Student: The target is the putative deoxyribonuclease YcfH.

Target sequence: MRLFDTHVHLDGLGGAQEIEAGLARARDAGVDRILAVGGRPEADETALEWAQRYPGSIFASAGCDRDQAGRSPDEAGLRTRLRRTECVALGEIGLDYHYHGPEEREAQRELFERMLAIAAEVHQPVVIHSREADDDTLTALRAFAARPGAPSPPGVLHCFTGGEAFAEALVDIGFFISFSGIITFRNAEALRAAAKTIPAERLLIETDTPYLAPVPHRGKRNEPAHVIRVAETLAEQRGSRVEDIAEQTRCNAERLFGLQGG

Starting minibinder: MSYRKSLSRDGDRLRVVLEYEPAEPGEVRLTDQDFLYYDYDDPEDVEELVELLRGAVPDGRVELVLDKDGNLLAMRDASGENVRDRLKRR

Tutor: Every structure and binding effect discussed here is a computed prediction, not a measurement.

Student: What does the first swap, D34E in the binder's first helix, do?

Tutor: It is predicted to improve binding. Asp34 makes a salt bridge and a backbone hydrogen bond with the target's Arg218. Glu34 keeps the bridge and, probably thanks to its extra methylene, also rests against the target's Phe185 and Leu212. The backbone bond goes, as does one between binder Arg89 and target Tyr211. This design becomes the reference for comparison.

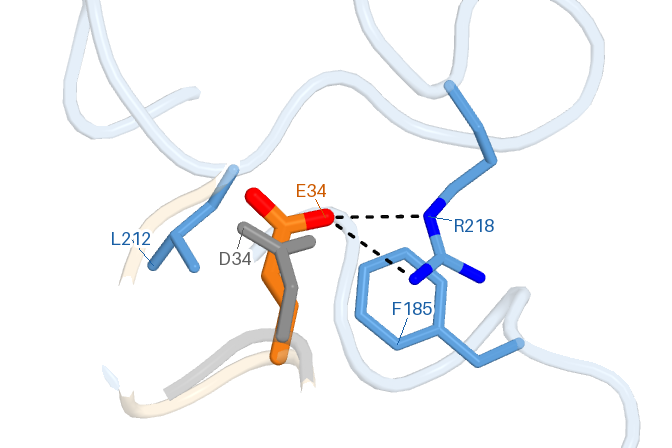
D34E, with the old side chain in gray, the new one in orange, and the target's Phe185, Leu212 and Arg218 in blue. Throughout, dashed lines are the polar contacts of just the one model drawn; the discussion ignores those that don't recur across predictions.

Student: And L52I, in the second helix?

Tutor: It scores above the reference and is carried forward. Both side chains lie against the target's Arg218 and Gly219, so the contacts don't explain the gain. Isoleucine branches nearer the backbone and may simply fit better.

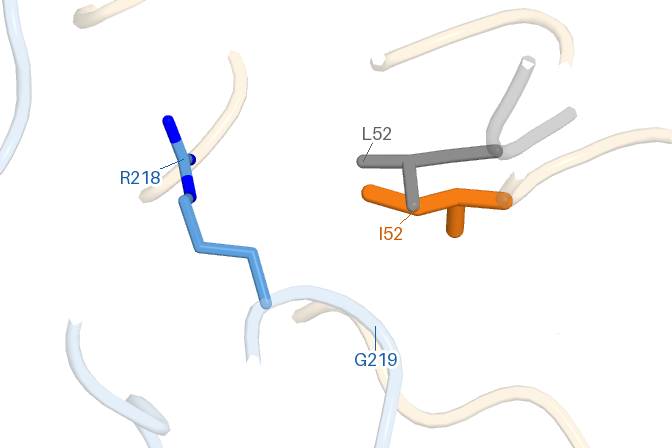
L52I beside the target's Arg218 and Gly219.

Student: What about Y37N, in the first helix?

Tutor: That is a large predicted loss, so Tyr37 stays. It covers the target's Ile182, Phe185 and Ala188 and makes a backbone hydrogen bond to its Asn187. The variant cannot be placed reliably on the target, so its contacts are unknown. A small polar amide is presumably a poor substitute for a ring on this hydrophobic patch.

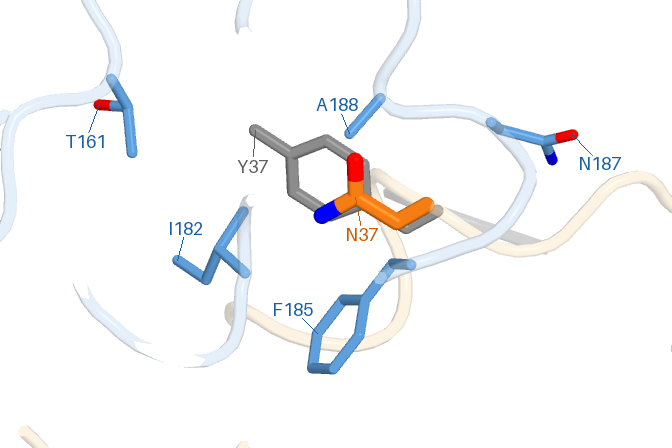
Y37N with the target's Ile182, Phe185, Asn187 and Ala188.

Student: The next round pairs Y38F, in a loop, with I52F.

Tutor: Together they are expected to reduce affinity, and neither is kept. Both positions still touch the target's Arg218, and Phe52 still meets its Gly219, but contacts shift elsewhere: binder Thr31 leaves target Leu212, and binder Gln33 trades target Ile182 for Arg131. Extra bulk at 52 or the missing hydroxyl at 38 could be responsible.

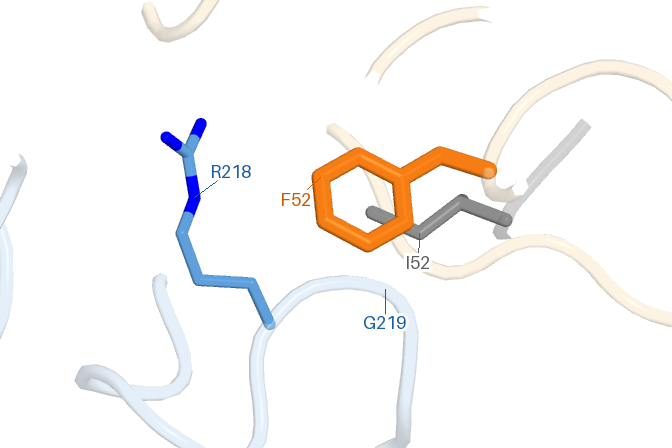
I52F next to the target's Arg218 and Gly219.

Student: How does the loop swap V57A fare?

Tutor: It is predicted to be harmless. Neither valine nor alanine makes lasting contact with the target there, and the reference keeps Val57.

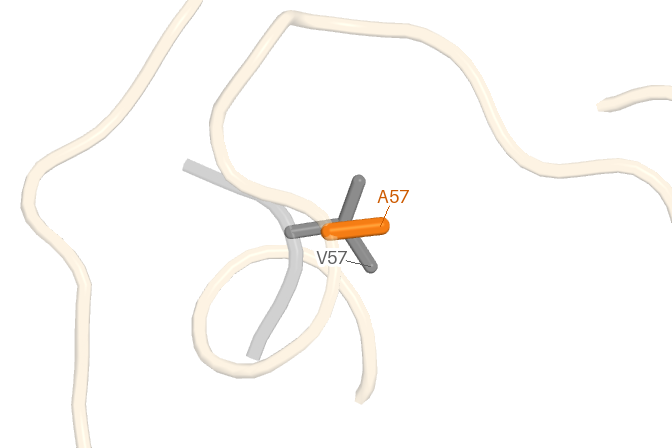
V57A, with no target residue near enough to draw.

Student: What about R29W in a loop, with A56L in the second helix?

Tutor: The pair is expected to enhance affinity, and both join the reference. Arg29 lies along the target's Pro210, Tyr211 and Arg221, with a backbone-to-backbone hydrogen bond to its Gly219. Trp29 preserves all this and also reaches target Lys220. Position 56 has no stable target contact before or after.

Elsewhere, binder Asp32 gains a salt bridge with target Arg131, binder Gln33 moves from target Ile182 to Arg131, and binder Lys88 meets target Tyr211. The binder's Thr31 and Tyr37 lose their links to target Leu212 and Asn187, respectively. The broad indole plausibly suits this target loop, but neither swap can be credited alone.

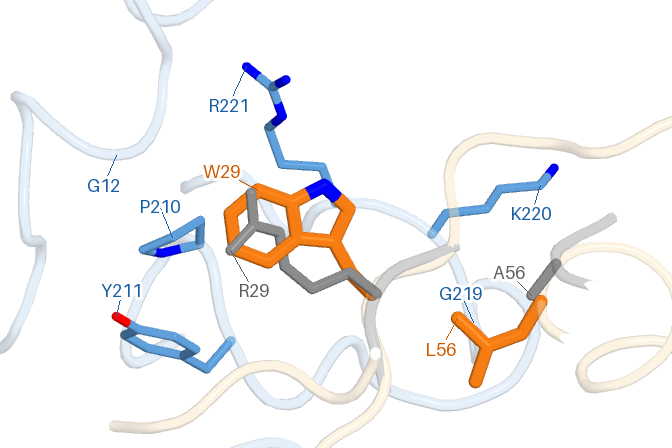
R29W and A56L, with the target's Pro210, Tyr211, Gly219, Lys220 and Arg221.

Student: And W29Y at that same loop position?

Tutor: It scores level with the reference, which keeps Trp29. Tyrosine gives up the target's Tyr211 but adds a hydrogen bond to its Arg221 and holds the other contacts, while binder Asn71 leaves target His98. Either ring seems to serve.

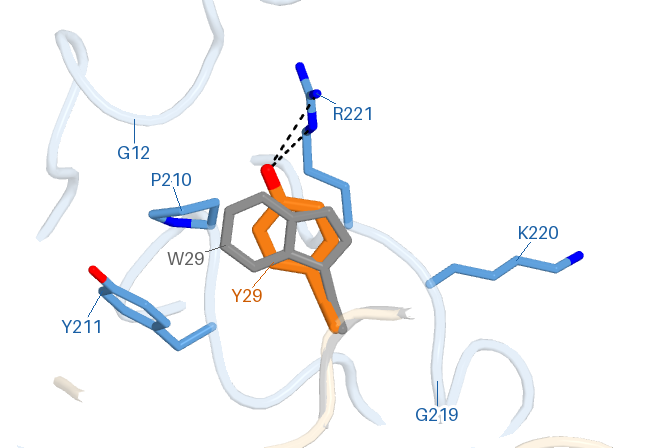
W29Y among the target's Pro210, Tyr211, Gly219, Lys220 and Arg221.

Student: What does R89M do, near the binder's C-terminus?

Tutor: No change in binding is predicted. Arg89 only grazes the target's Tyr211, whereas Met89 makes a backbone hydrogen bond to it. That bond apparently adds little, and the swap is not kept.

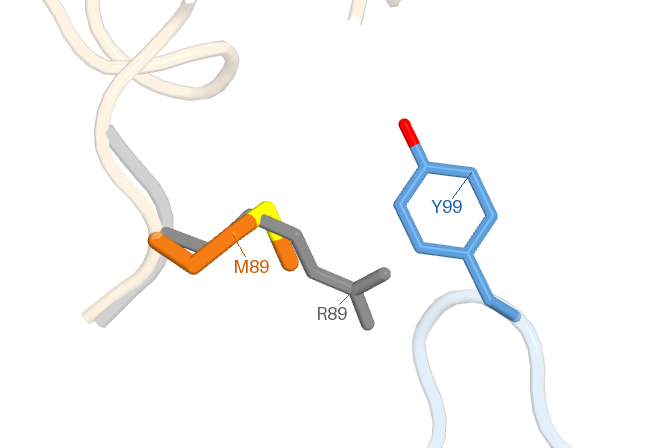
R89M with the target's Tyr99.

Student: And R90P, next door?

Tutor: This is also predicted to be harmless. Proline stays against the target's Tyr211 but loses arginine's salt bridge to target Asp208 and backbone hydrogen bond to target Arg66. Polar contacts at a chain end may be too mobile to matter much. The reference retains Arg90.

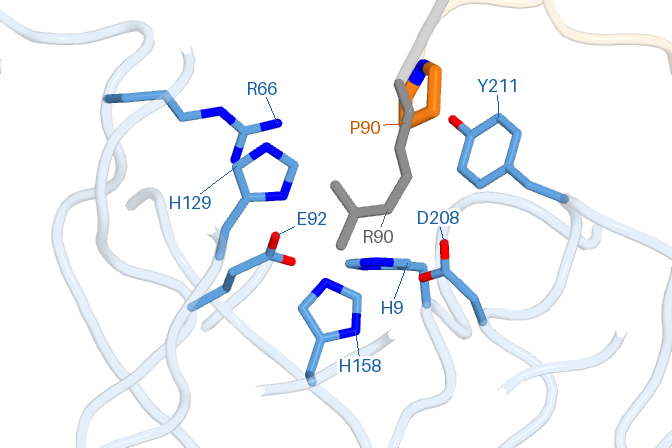
R90P near the target's Arg66, Asp208 and Tyr211.

Student: Back in the first helix, what about Y37D?

Tutor: It is predicted to impair binding and is dropped. Asp37 touches the target's Phe185 and makes a backbone hydrogen bond to its Asn187, but loses its Ile182 and Ala188. Binder Tyr38 also loses a hydrogen bond to target Arg218, and binder Asn71 parts from target His98. A short, charged side chain probably covers the hydrophobic patch poorly.

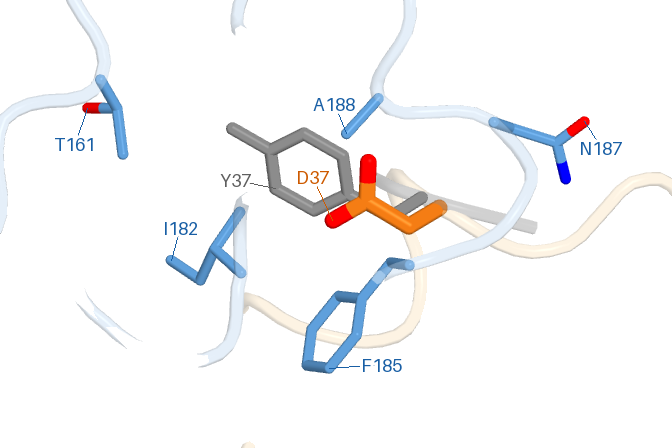
Y37D facing the target's Ile182, Phe185, Asn187 and Ala188.

Student: The next round combines L7K in the first strand with Q33E in the first helix.

Tutor: Predicted affinity stays about the same, so neither is kept. Binder position 7 has no persistent target contact either way. Glu33 leans on the target's Arg131 as glutamine does and adds a salt bridge, whose benefit may be offset by the cost of shedding water.

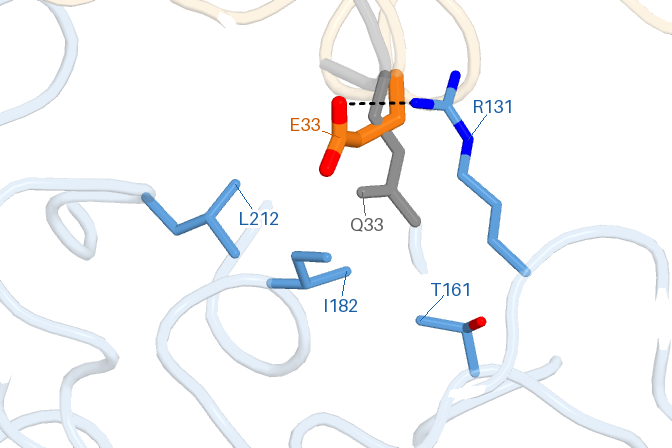
Q33E with the target's Arg131, Thr161, Ile182 and Leu212.

Student: How about Y38W?

Tutor: It is predicted to be neutral, and Tyr38 remains. Tryptophan still lies against the target's Arg218 but lacks tyrosine's hydrogen bond to it, so that bond looks dispensable. This hints that I52F drives the earlier paired loss, though no round isolates it.

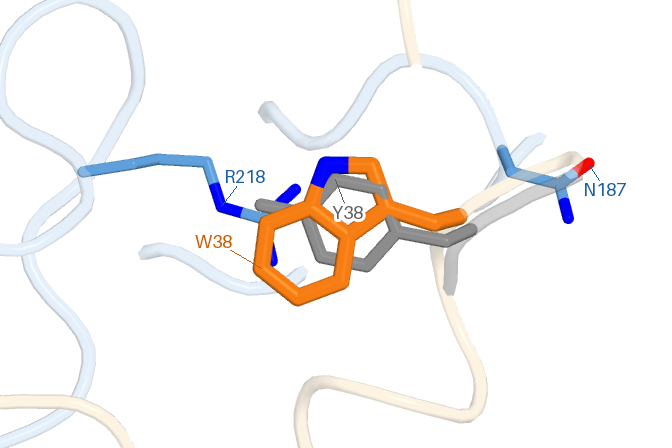
Y38W beside the target's Asn187 and Arg218.

Student: And the loop swap R84K?

Tutor: It scores about the same and is left out. Arg84 only brushes the target's His98 and Tyr99, and Lys84 just the latter, so little seems to be at stake.

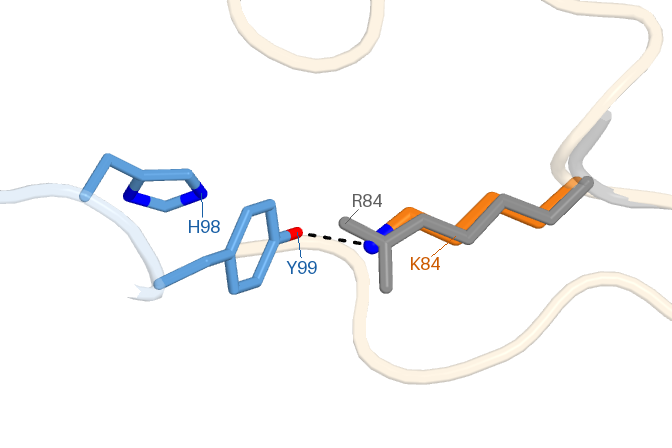
R84K near the target's His98 and Tyr99.

Student: What happens with V28I, in a loop, plus Y37Q?

Tutor: That design scores below the reference and is set aside. Either residue at binder position 28 hardly reaches the target's Gly219. Gln37 still contacts the target's Ile182, Phe185 and Ala188 and adds a hydrogen bond to that alanine's backbone, while binder Asp45 gains packing against target Arg186. The contacts alone therefore don't explain the loss. Given the other swaps at 37, the missing ring is the likelier cause, but V28I cannot be excluded.

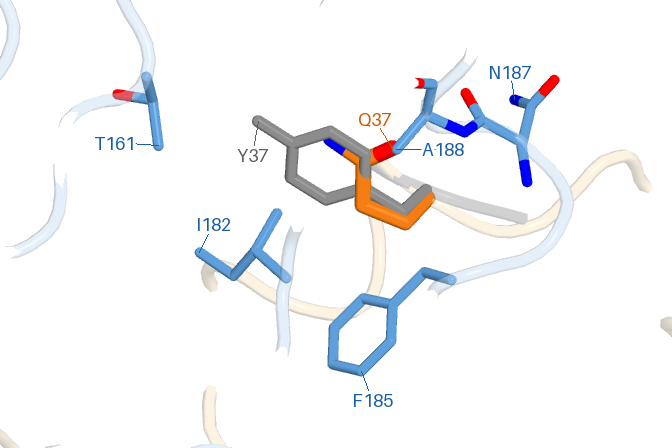
Y37Q with the target's Ile182, Phe185, Asn187 and Ala188.

Student: And W29Y together with V65E, in the third strand?

Tutor: Neither a gain nor a loss is predicted, and the reference stands. Tyr29 again exchanges contact with the target's Tyr211 for a hydrogen bond to its Arg221. Binder position 65 has no steady partner on the target as valine or glutamate.

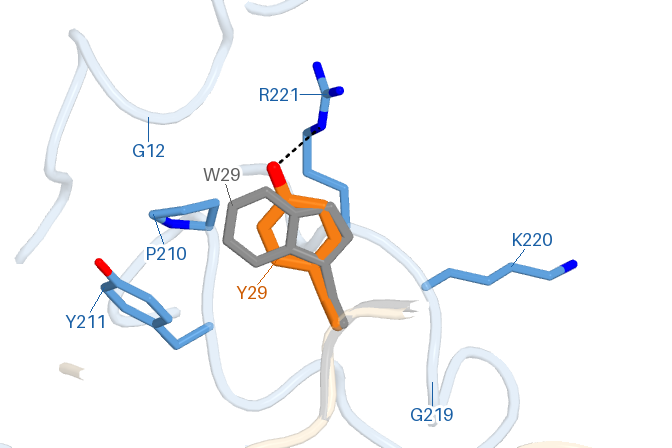
W29Y alongside the target's Pro210, Tyr211, Gly219, Lys220 and Arg221.

Student: Which design ranks highest overall?

Tutor: The one carrying R29W, D34E, L52I and A56L. It shows a large predicted gain over the start, and its interface is modelled with confidence.

Its sequence: MSYRKSLSRDGDRLRVVLEYEPAEPGEVWLTDQEFLYYDYDDPEDVEELVEILRGLVPDGRVELVLDKDGNLLAMRDASGENVRDRLKRR

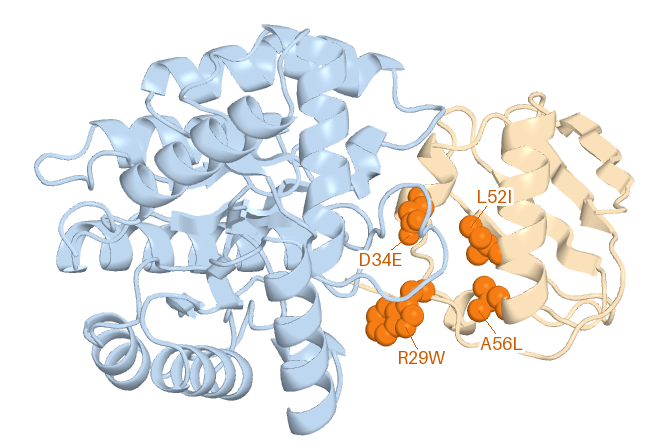
The whole final complex, with the target in pale blue, the binder in pale orange and the side chains that differ from the start as orange spheres.

Student: So what does this target want from a binder?

Tutor: The predictions favor tyrosine at binder position 37, over the target's Ile182, Phe185 and Ala188. At 34 they prefer glutamate to aspartate, reaching target Phe185 and Leu212 while pairing with Arg218. Against that same arginine they favor isoleucine at 52 and accept tyrosine or tryptophan at 38. Either of those rings also suits 29, along target Pro210, Lys220 and Arg221, at least with the binder's Leu56 present.

Acidic binder residues surround this core in the model: Glu27 pairs with target Arg221, Asp32 with target Arg131, Glu44 and Asp45 with target Arg186, and Glu48 with target Arg218, though no swap tests them.

The predictions argue against trading the ring at 37 for a smaller polar or charged side chain, and against phenylalanine at 38 and 52 together. They show little to gain from the swaps tried near the binder's C-terminus, or from an extra salt bridge at 33.